Scientist: How does a binder hold a site where greasy helical side chains lie among charged and polar ones? That is the problem posed by the ECF RNA polymerase sigma factor SigW.

The target sequence is: MKNVEDYELIKQSISGDQYAFAQLLKRYKNLVYSVVLRMVNDVEQANDLAQEIFIKLYKNLDKYQPEYKFSTWLIRISTNHVIDYHRKRKQETVSIEEISYELTNDMTPEKQYVKKEEIKQLECAIKTLPDLYKIPIVLYHQQGLKYQEIADTIGEPLSKVKNRIFRGRKMIKENLEKGKGEGI

The starting 65-residue minibinder is: MSLVEKFIKEQGIMQGEQAKKLAEFMKEKQGLKGMSDEEIIEYYKKNRKEMEIAYLEVLLEEINE

Folding the sequences together gives this model.
Amino acid sequence: MKNVEDYELIKQSISGDQYAFAQLLKRYKNLVYSVVLRMVNDVEQANDLAQEIFIKLYKNLDKYQPEYKFSTWLIRISTNHVIDYHRKRKQETVSIEEISYELTNDMTPEKQYVKKEEIKQLECAIKTLPDLYKIPIVLYHQQGLKYQEIADTIGEPLSKVKNRIFRGRKMIKENLEKGKGEGI
Amino acid sequence: MSLVEKFIKEQGIMQGEQAKKLAEFMKEKQGLKGMSDEEIIEYYKKNRKEMEIAYLEVLLEEINE
Repeated sequence: MKNVEDYELIKQSISGDQYAFAQLLKRYKNLVYSVVLRMVNDVEQANDLAQEIFIKLYKNLDKYQPEYKFSTWLIRISTNHVIDYHRKRKQETVSIEEISYELTNDMTPEKQYVKKEEIKQLECAIKTLPDLYKIPIVLYHQQGLKYQEIADTIGEPLSKVKNRIFRGRKMIKENLEKGKGEGI
Repeated sequence: MSLVEKFIKEQGIMQGEQAKKLAEFMKEKQGLKGMSDEEIIEYYKKNRKEMEIAYLEVLLEEINE
């Protein structure tokens, strides 16, 4: 069973077994990277944040409570680290815009071209969401967390989480409809 | 759980029900029908941009619901 294997790796890692910790990292590195990448727009910064999160994991692994899924606990650590990063940036500098890394794609016509245009618009709509809405949207739609799990993760009441997800989805839809103008 | 769904979860792309939706979408993509799960996984490992596009397509469907 996967939970049993993770539990044994975690116990061995807490005991100081560095090989067990390396196996744990190998198993979960993609999750950490994926969470961070969806929440920040700069790939190099996402890589730096992910490395910092692994260090945090190593230092705090003994605080993991086994009655929770390890993946959920790790998503929480990752998300809180991103939140702290965003807070520090607001205090130090202001001038970030989302760098438009947009996929300036191609253009070839046909139905595939029309589909690509909607996908570009969606990607842009998510990247331009304020963090207040972006983070709950990522946790809900990408990572499949339930509303209460998101509330616990970001430290907000359940009702605020539900409202932010509702509003975030609405903002995305409105952005997509402006970009279309025509029917589908 | 299919091998494609397991791959999606291991890559951290999506979890839960969303991973199932994405796996189904990836298996039904034109040009990949009839391939084994292992072949589909290998295709997406080599074509990471296509994996991102597939993720966004599933997300678009969810948001339009």

Colleague: Every structure and binding effect here comes from prediction, not laboratory measurement. The binder's fourth helix lays Leu56, Leu59 and Leu60 around target Leu122, while its loop at positions 12–15 makes backbone hydrogen bonds to target Ser34 and Gln142.

Scientist: Would you expect Glu24→Lys to loosen the binder's hold?

Colleague: No, it is predicted to tighten it, and Lys24 enters the working design. Neither residue at this second-helix position steadily touches the target, and binder Leu59 loses contact with target Leu122. The contacts don't explain the gain.

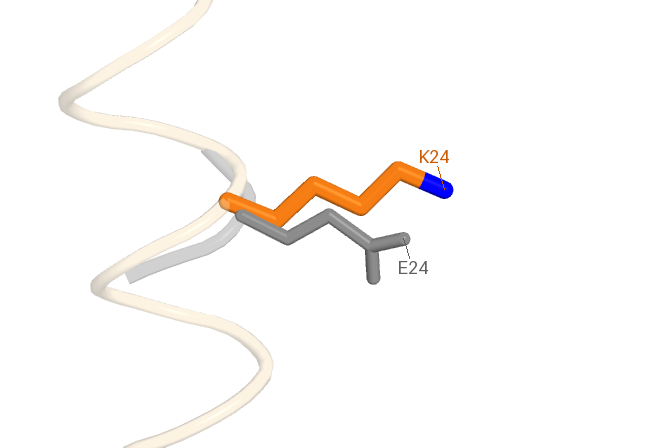
Glu24→Lys, with the old side chain gray and the new orange; target residues, blue in close-ups, are too distant to appear. Throughout, dashed lines are the polar contacts of just the one model drawn; the description keeps to bonds found in a majority of the models.

Scientist: Does Tyr55→Arg hurt binding?

Colleague: No, it helps in the prediction, and is kept. On the fourth helix, tyrosine rests against target Arg38 and Gln142. Arginine still lies against Arg38 and hydrogen-bonds to Gln142, which may outweigh the repulsion between like charges. Binder Gln18 and Glu65 also gain hydrogen bonds, while Ile13 loses one.

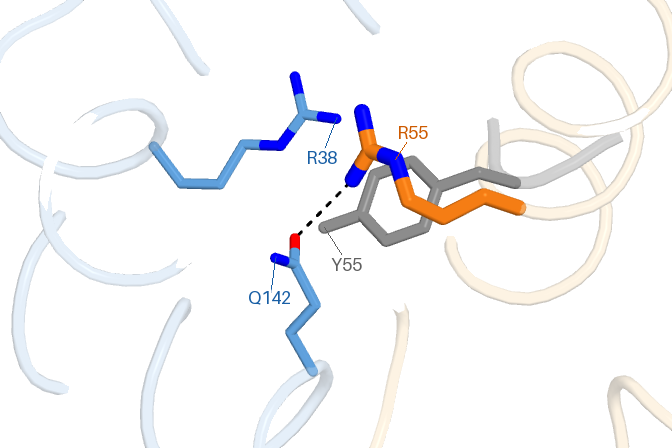
Tyr55→Arg with target Arg38 and Gln142.

Scientist: Should I prioritize Glu52→Trp when choosing designs to make?

Colleague: No, deprioritize it; predicted binding falls sharply. Glu52, on the fourth helix, forms a salt bridge with target Arg38, despite sitting near target Glu123. With tryptophan, the binder cannot be placed reliably. Lost charge pairing or added bulk could be responsible.

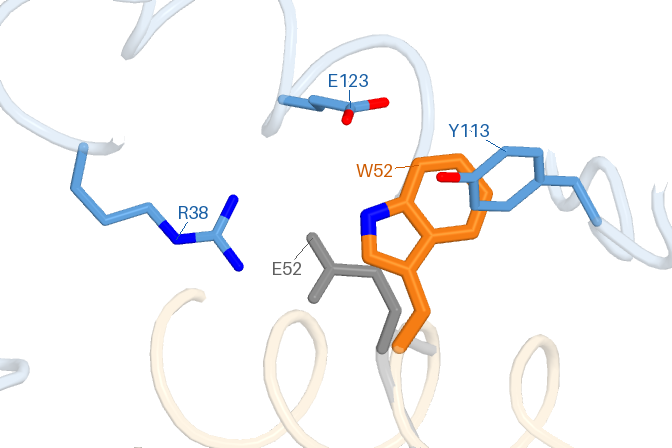
Glu52→Trp laid onto the earlier pose, with target Arg38, Tyr113 and Glu123.

Scientist: Compared with the working design, does Gln15→Arg with Gln18→Tyr improve binding?

Colleague: No, predicted binding is on a par, so neither is kept. The binder shifts. In the loop, Arg15 trades contacts with target Leu31, Gln142 and Gln143 for Tyr140 and Gly144 through Lys146. On the second helix, Tyr18 bonds to the target backbone at Gln142 instead of Tyr140. Binder Gly12 loses its bond to target Ser34, and gains and losses seem to cancel.

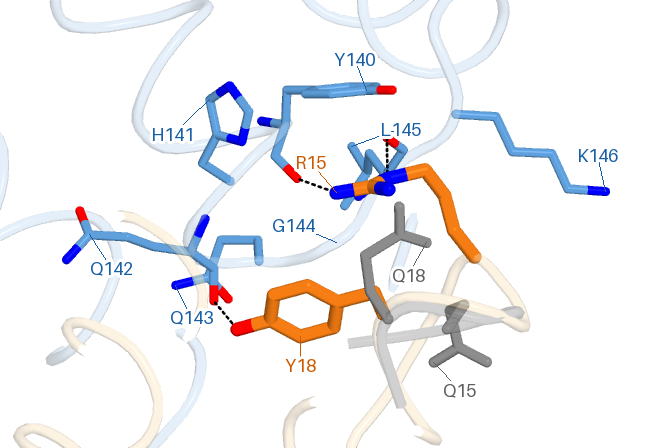
Gln15→Arg and Gln18→Tyr, the old binder laid onto the new pose, with target Tyr140 through Lys146.

Scientist: Is the Ile63→Met design predicted to be the better binder?

Colleague: No, predicted worse. Near the fourth helix's end, Ile63 touches target Ile172 and Lys173, and its backbone bonds to Arg169 and Lys173. Methionine reaches target His141, Arg169 and Ile172 but loses those bonds. The shorter, branched isoleucine may seat the helix better.

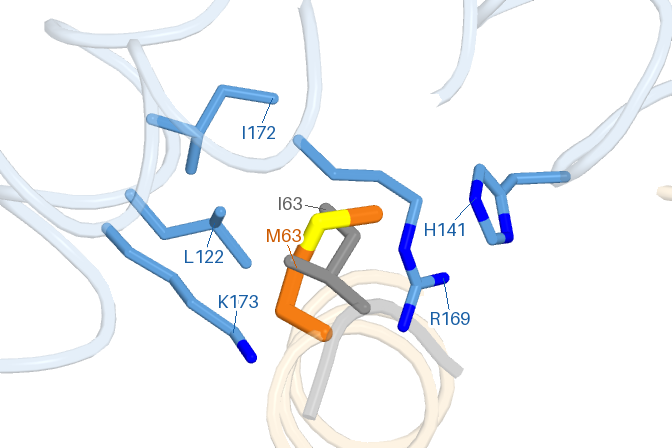
Ile63→Met with target His141, Arg169, Ile172 and Lys173.

Scientist: Would you expect Glu62→Arg to loosen the hold?

Colleague: Yes, the modelled hold loosens greatly. Glu62, on the same helix, leans on target His141 and hydrogen-bonds to it. Arginine retains only the backbone bond to target Arg169. It is a donor where glutamate is an acceptor, which plausibly suits the histidine less well.

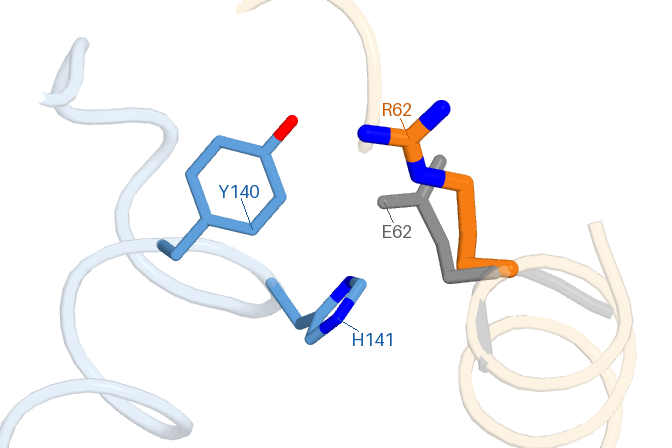
Glu62→Arg with target Tyr140 and His141.

Scientist: Does Gln18→Asn hurt binding?

Colleague: No, it is predicted to help, and Asn18 joins the working design. Glutamine touches target His141 and bonds to the backbone of Tyr140. Asparagine, one carbon shorter, bonds to the backbone of His141 instead. A less flexible amide may cost less to hold in place.

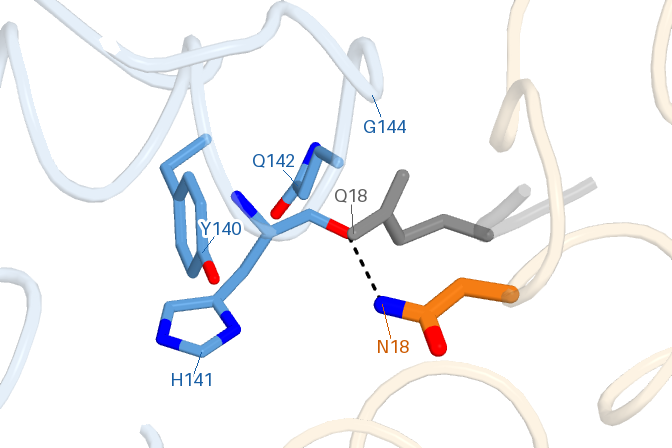
Gln18→Asn with target Tyr140, His141, Gln142 and Gly144.

Scientist: Should I prioritize Leu59→Ile?

Colleague: There's no particular reason to; computed binding is about the same, and leucine stays. This fourth-helix position exchanges contact with target His141 and Gln142 for Leu122. Either hydrophobic shape apparently finds enough to rest against.

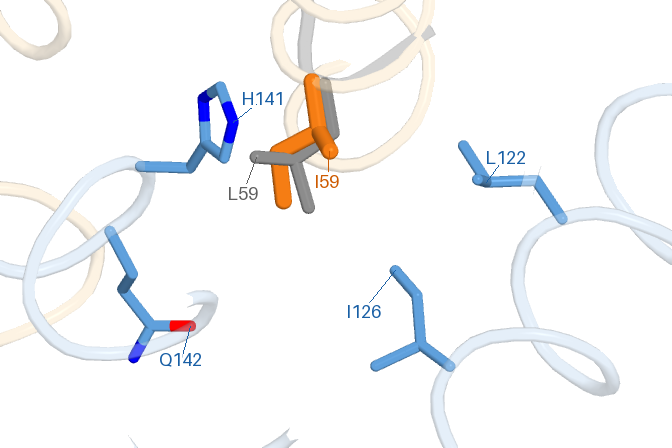
Leu59→Ile with target Leu122, Ile126, His141 and Gln142.

Scientist: Against the working design, does Val58→Thr improve binding?

Colleague: No, predicted binding declines steeply. Neither residue makes lasting contact with the target, so the interface offers no explanation. Replacing a methyl with a hydroxyl might unsettle the fourth helix within the binder's fold, but that is conjecture.

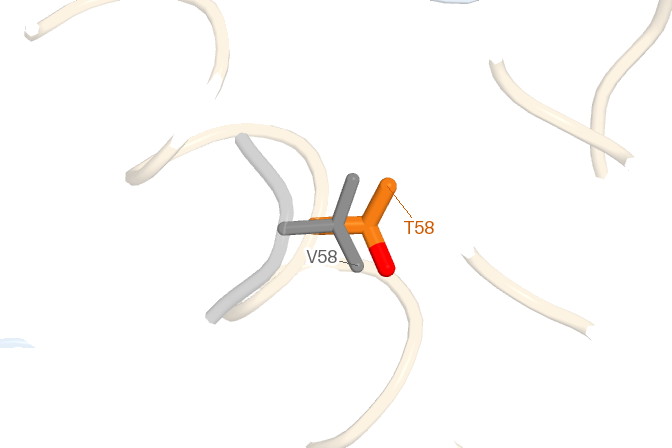
Val58→Thr, with no target residue near enough to draw.

Scientist: Is the Glu57→Gln design predicted to bind better?

Colleague: No, predicted worse. Both residues touch target Ile119 from the fourth helix, but only glutamate forms a salt bridge with target Lys115. Their shapes are so similar that the missing charge is the likely cause.

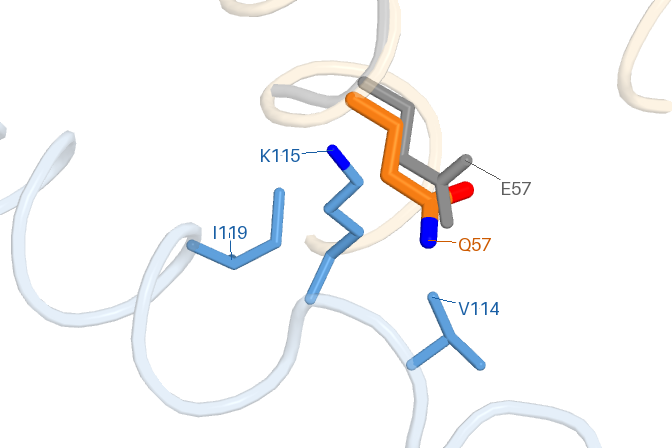
Glu57→Gln with target Val114, Lys115 and Ile119.

Scientist: Would you expect Asn18→Tyr to loosen the hold?

Colleague: Yes, it is predicted to loosen it greatly. The ring lies against target His141 without asparagine's bond to that backbone. The binder shifts, and its loop loses hydrogen bonds to target Ser34 and Gln142. Bulk may displace the loop, though Tyr18 is tolerated alongside Arg15 in the earlier design, so context seems to matter.

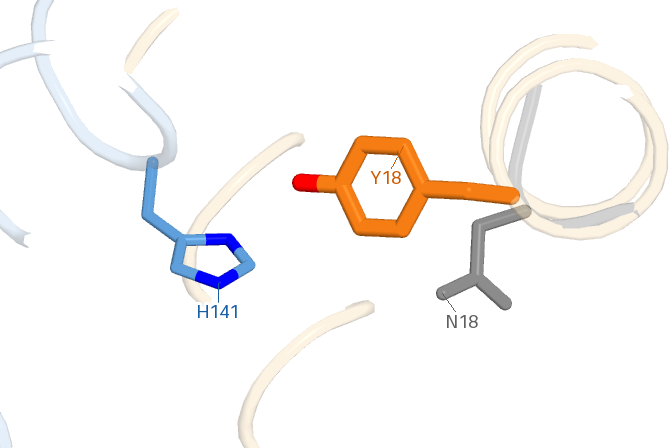
Asn18→Tyr, the old binder laid onto the new pose, with target His141.

Scientist: Does Arg55→Tyr with Asn64→Met hurt binding?

Colleague: No, the pair helps predicted binding, and both are kept. Tyr55 again rests on target Arg38 and Gln142, without arginine's charge repulsion. At the helix's end, Met64 lies against target Lys173, which asparagine only grazes, and binder Ile13 regains its bond to target Gln142. The earlier preference for Arg55 makes it tempting to credit methionine, but position 18 has changed since, and neither mutation is isolated here.

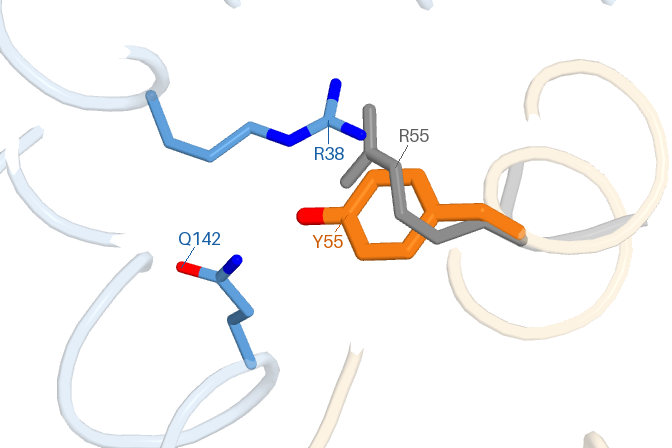
Arg55→Tyr with target Arg38 and Gln142.

Scientist: Should I prioritize Tyr55→Ala?

Colleague: No, deprioritize it; expected binding falls a long way. Alanine gives up the contacts with target Arg38 and Gln142, and binder Met14 also leaves Gln142. Tyrosine and arginine both span this gap, suggesting that the position needs reach.

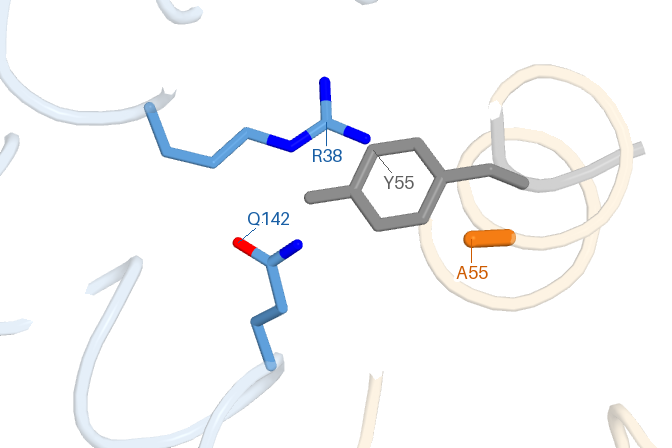
Tyr55→Ala with target Arg38 and Gln142.

Scientist: Does Glu10→Gln with Leu59→Lys improve on the working design?

Colleague: No, computed binding declines severely, and no dependable placement emerges. Glu10, on the first helix, only brushes target Asn30, whereas Leu59 now nestles against target Ile126 and His141. Burying lysine's charge there is the likelier problem, though the two mutations can't be separated.

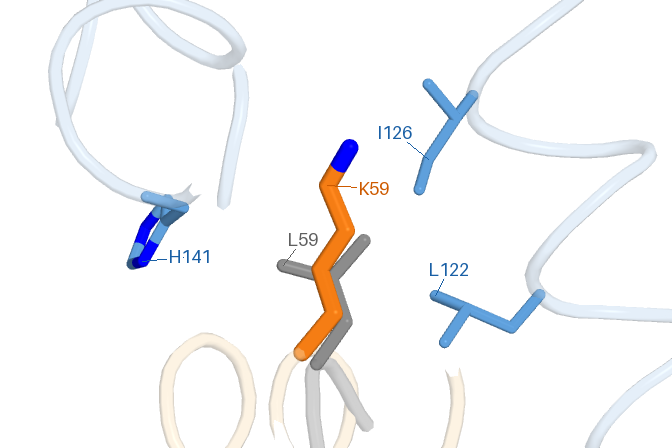
Leu59→Lys with target Leu122, Ile126 and His141.

Scientist: Is the Gln15→Glu design predicted to be the better binder?

Colleague: No, predicted far worse. Glutamate keeps the backbone bond to target Gln142 and the contact with Gln143, but loses Leu31. The binder shifts, breaking Ile13's bond to target Gln142 and Leu59's contact with target Ile126. A negative charge may be poorly tolerated beside the hydrophobic Leu31.

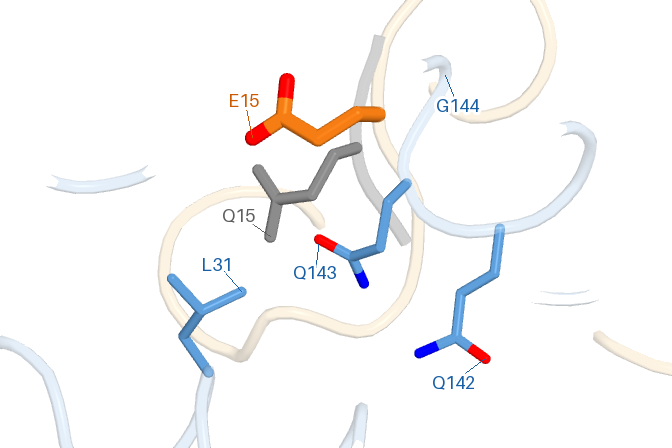
Gln15→Glu with target Leu31, Gln142, Gln143 and Gly144.

Scientist: Which design comes out best overall?

Colleague: The one carrying Gln18→Asn, Glu24→Lys and Asn64→Met, with Tyr55 restored. It is predicted to bind far better than the start, with a confidently modelled interface.

Its sequence is: MSLVEKFIKEQGIMQGENAKKLAKFMKEKQGLKGMSDEEIIEYYKKNRKEMEIAYLEVLLEEIME

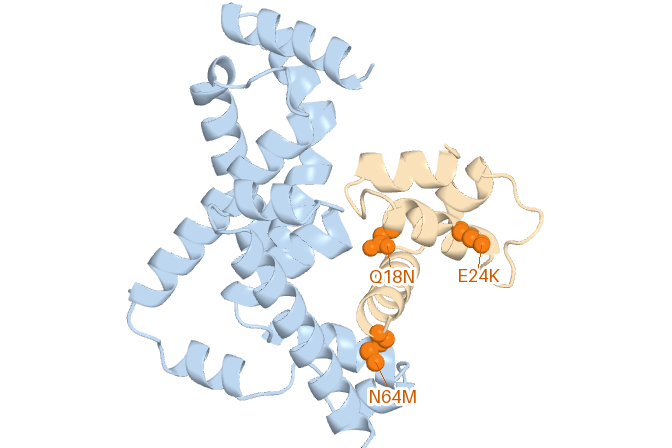
The final complex, with the target pale blue, the binder pale orange and side chains that differ from the start as orange spheres.

Scientist: So what does this target want from a binder?

Colleague: The predictions favor a hydrophobic helix face, with Leu56, Leu60, leucine or isoleucine at 59, and Ile63 covering target Ile119, Leu122, Ile126, His141 and Ile172. Around it they favor glutamate at 52, 57 and 62, although of their side-chain bonds only Glu52's salt bridge to target Arg38 persists in the final model. Position 55 does best with a long side chain reaching target Arg38 and Gln142.

They also favor a loop whose backbone bonds to target Ser34 and Gln142, with glutamine at 15 and a short amide nearby at 18. Lys24 and Val58 are preferred for reasons the contacts don't reveal, and Met64 is supported only together with Tyr55. They argue against tryptophan at 52, alanine at 55, arginine at 62, methionine at 63, an acid at 15, tyrosine alone at 18 and, probably, a charge at 59.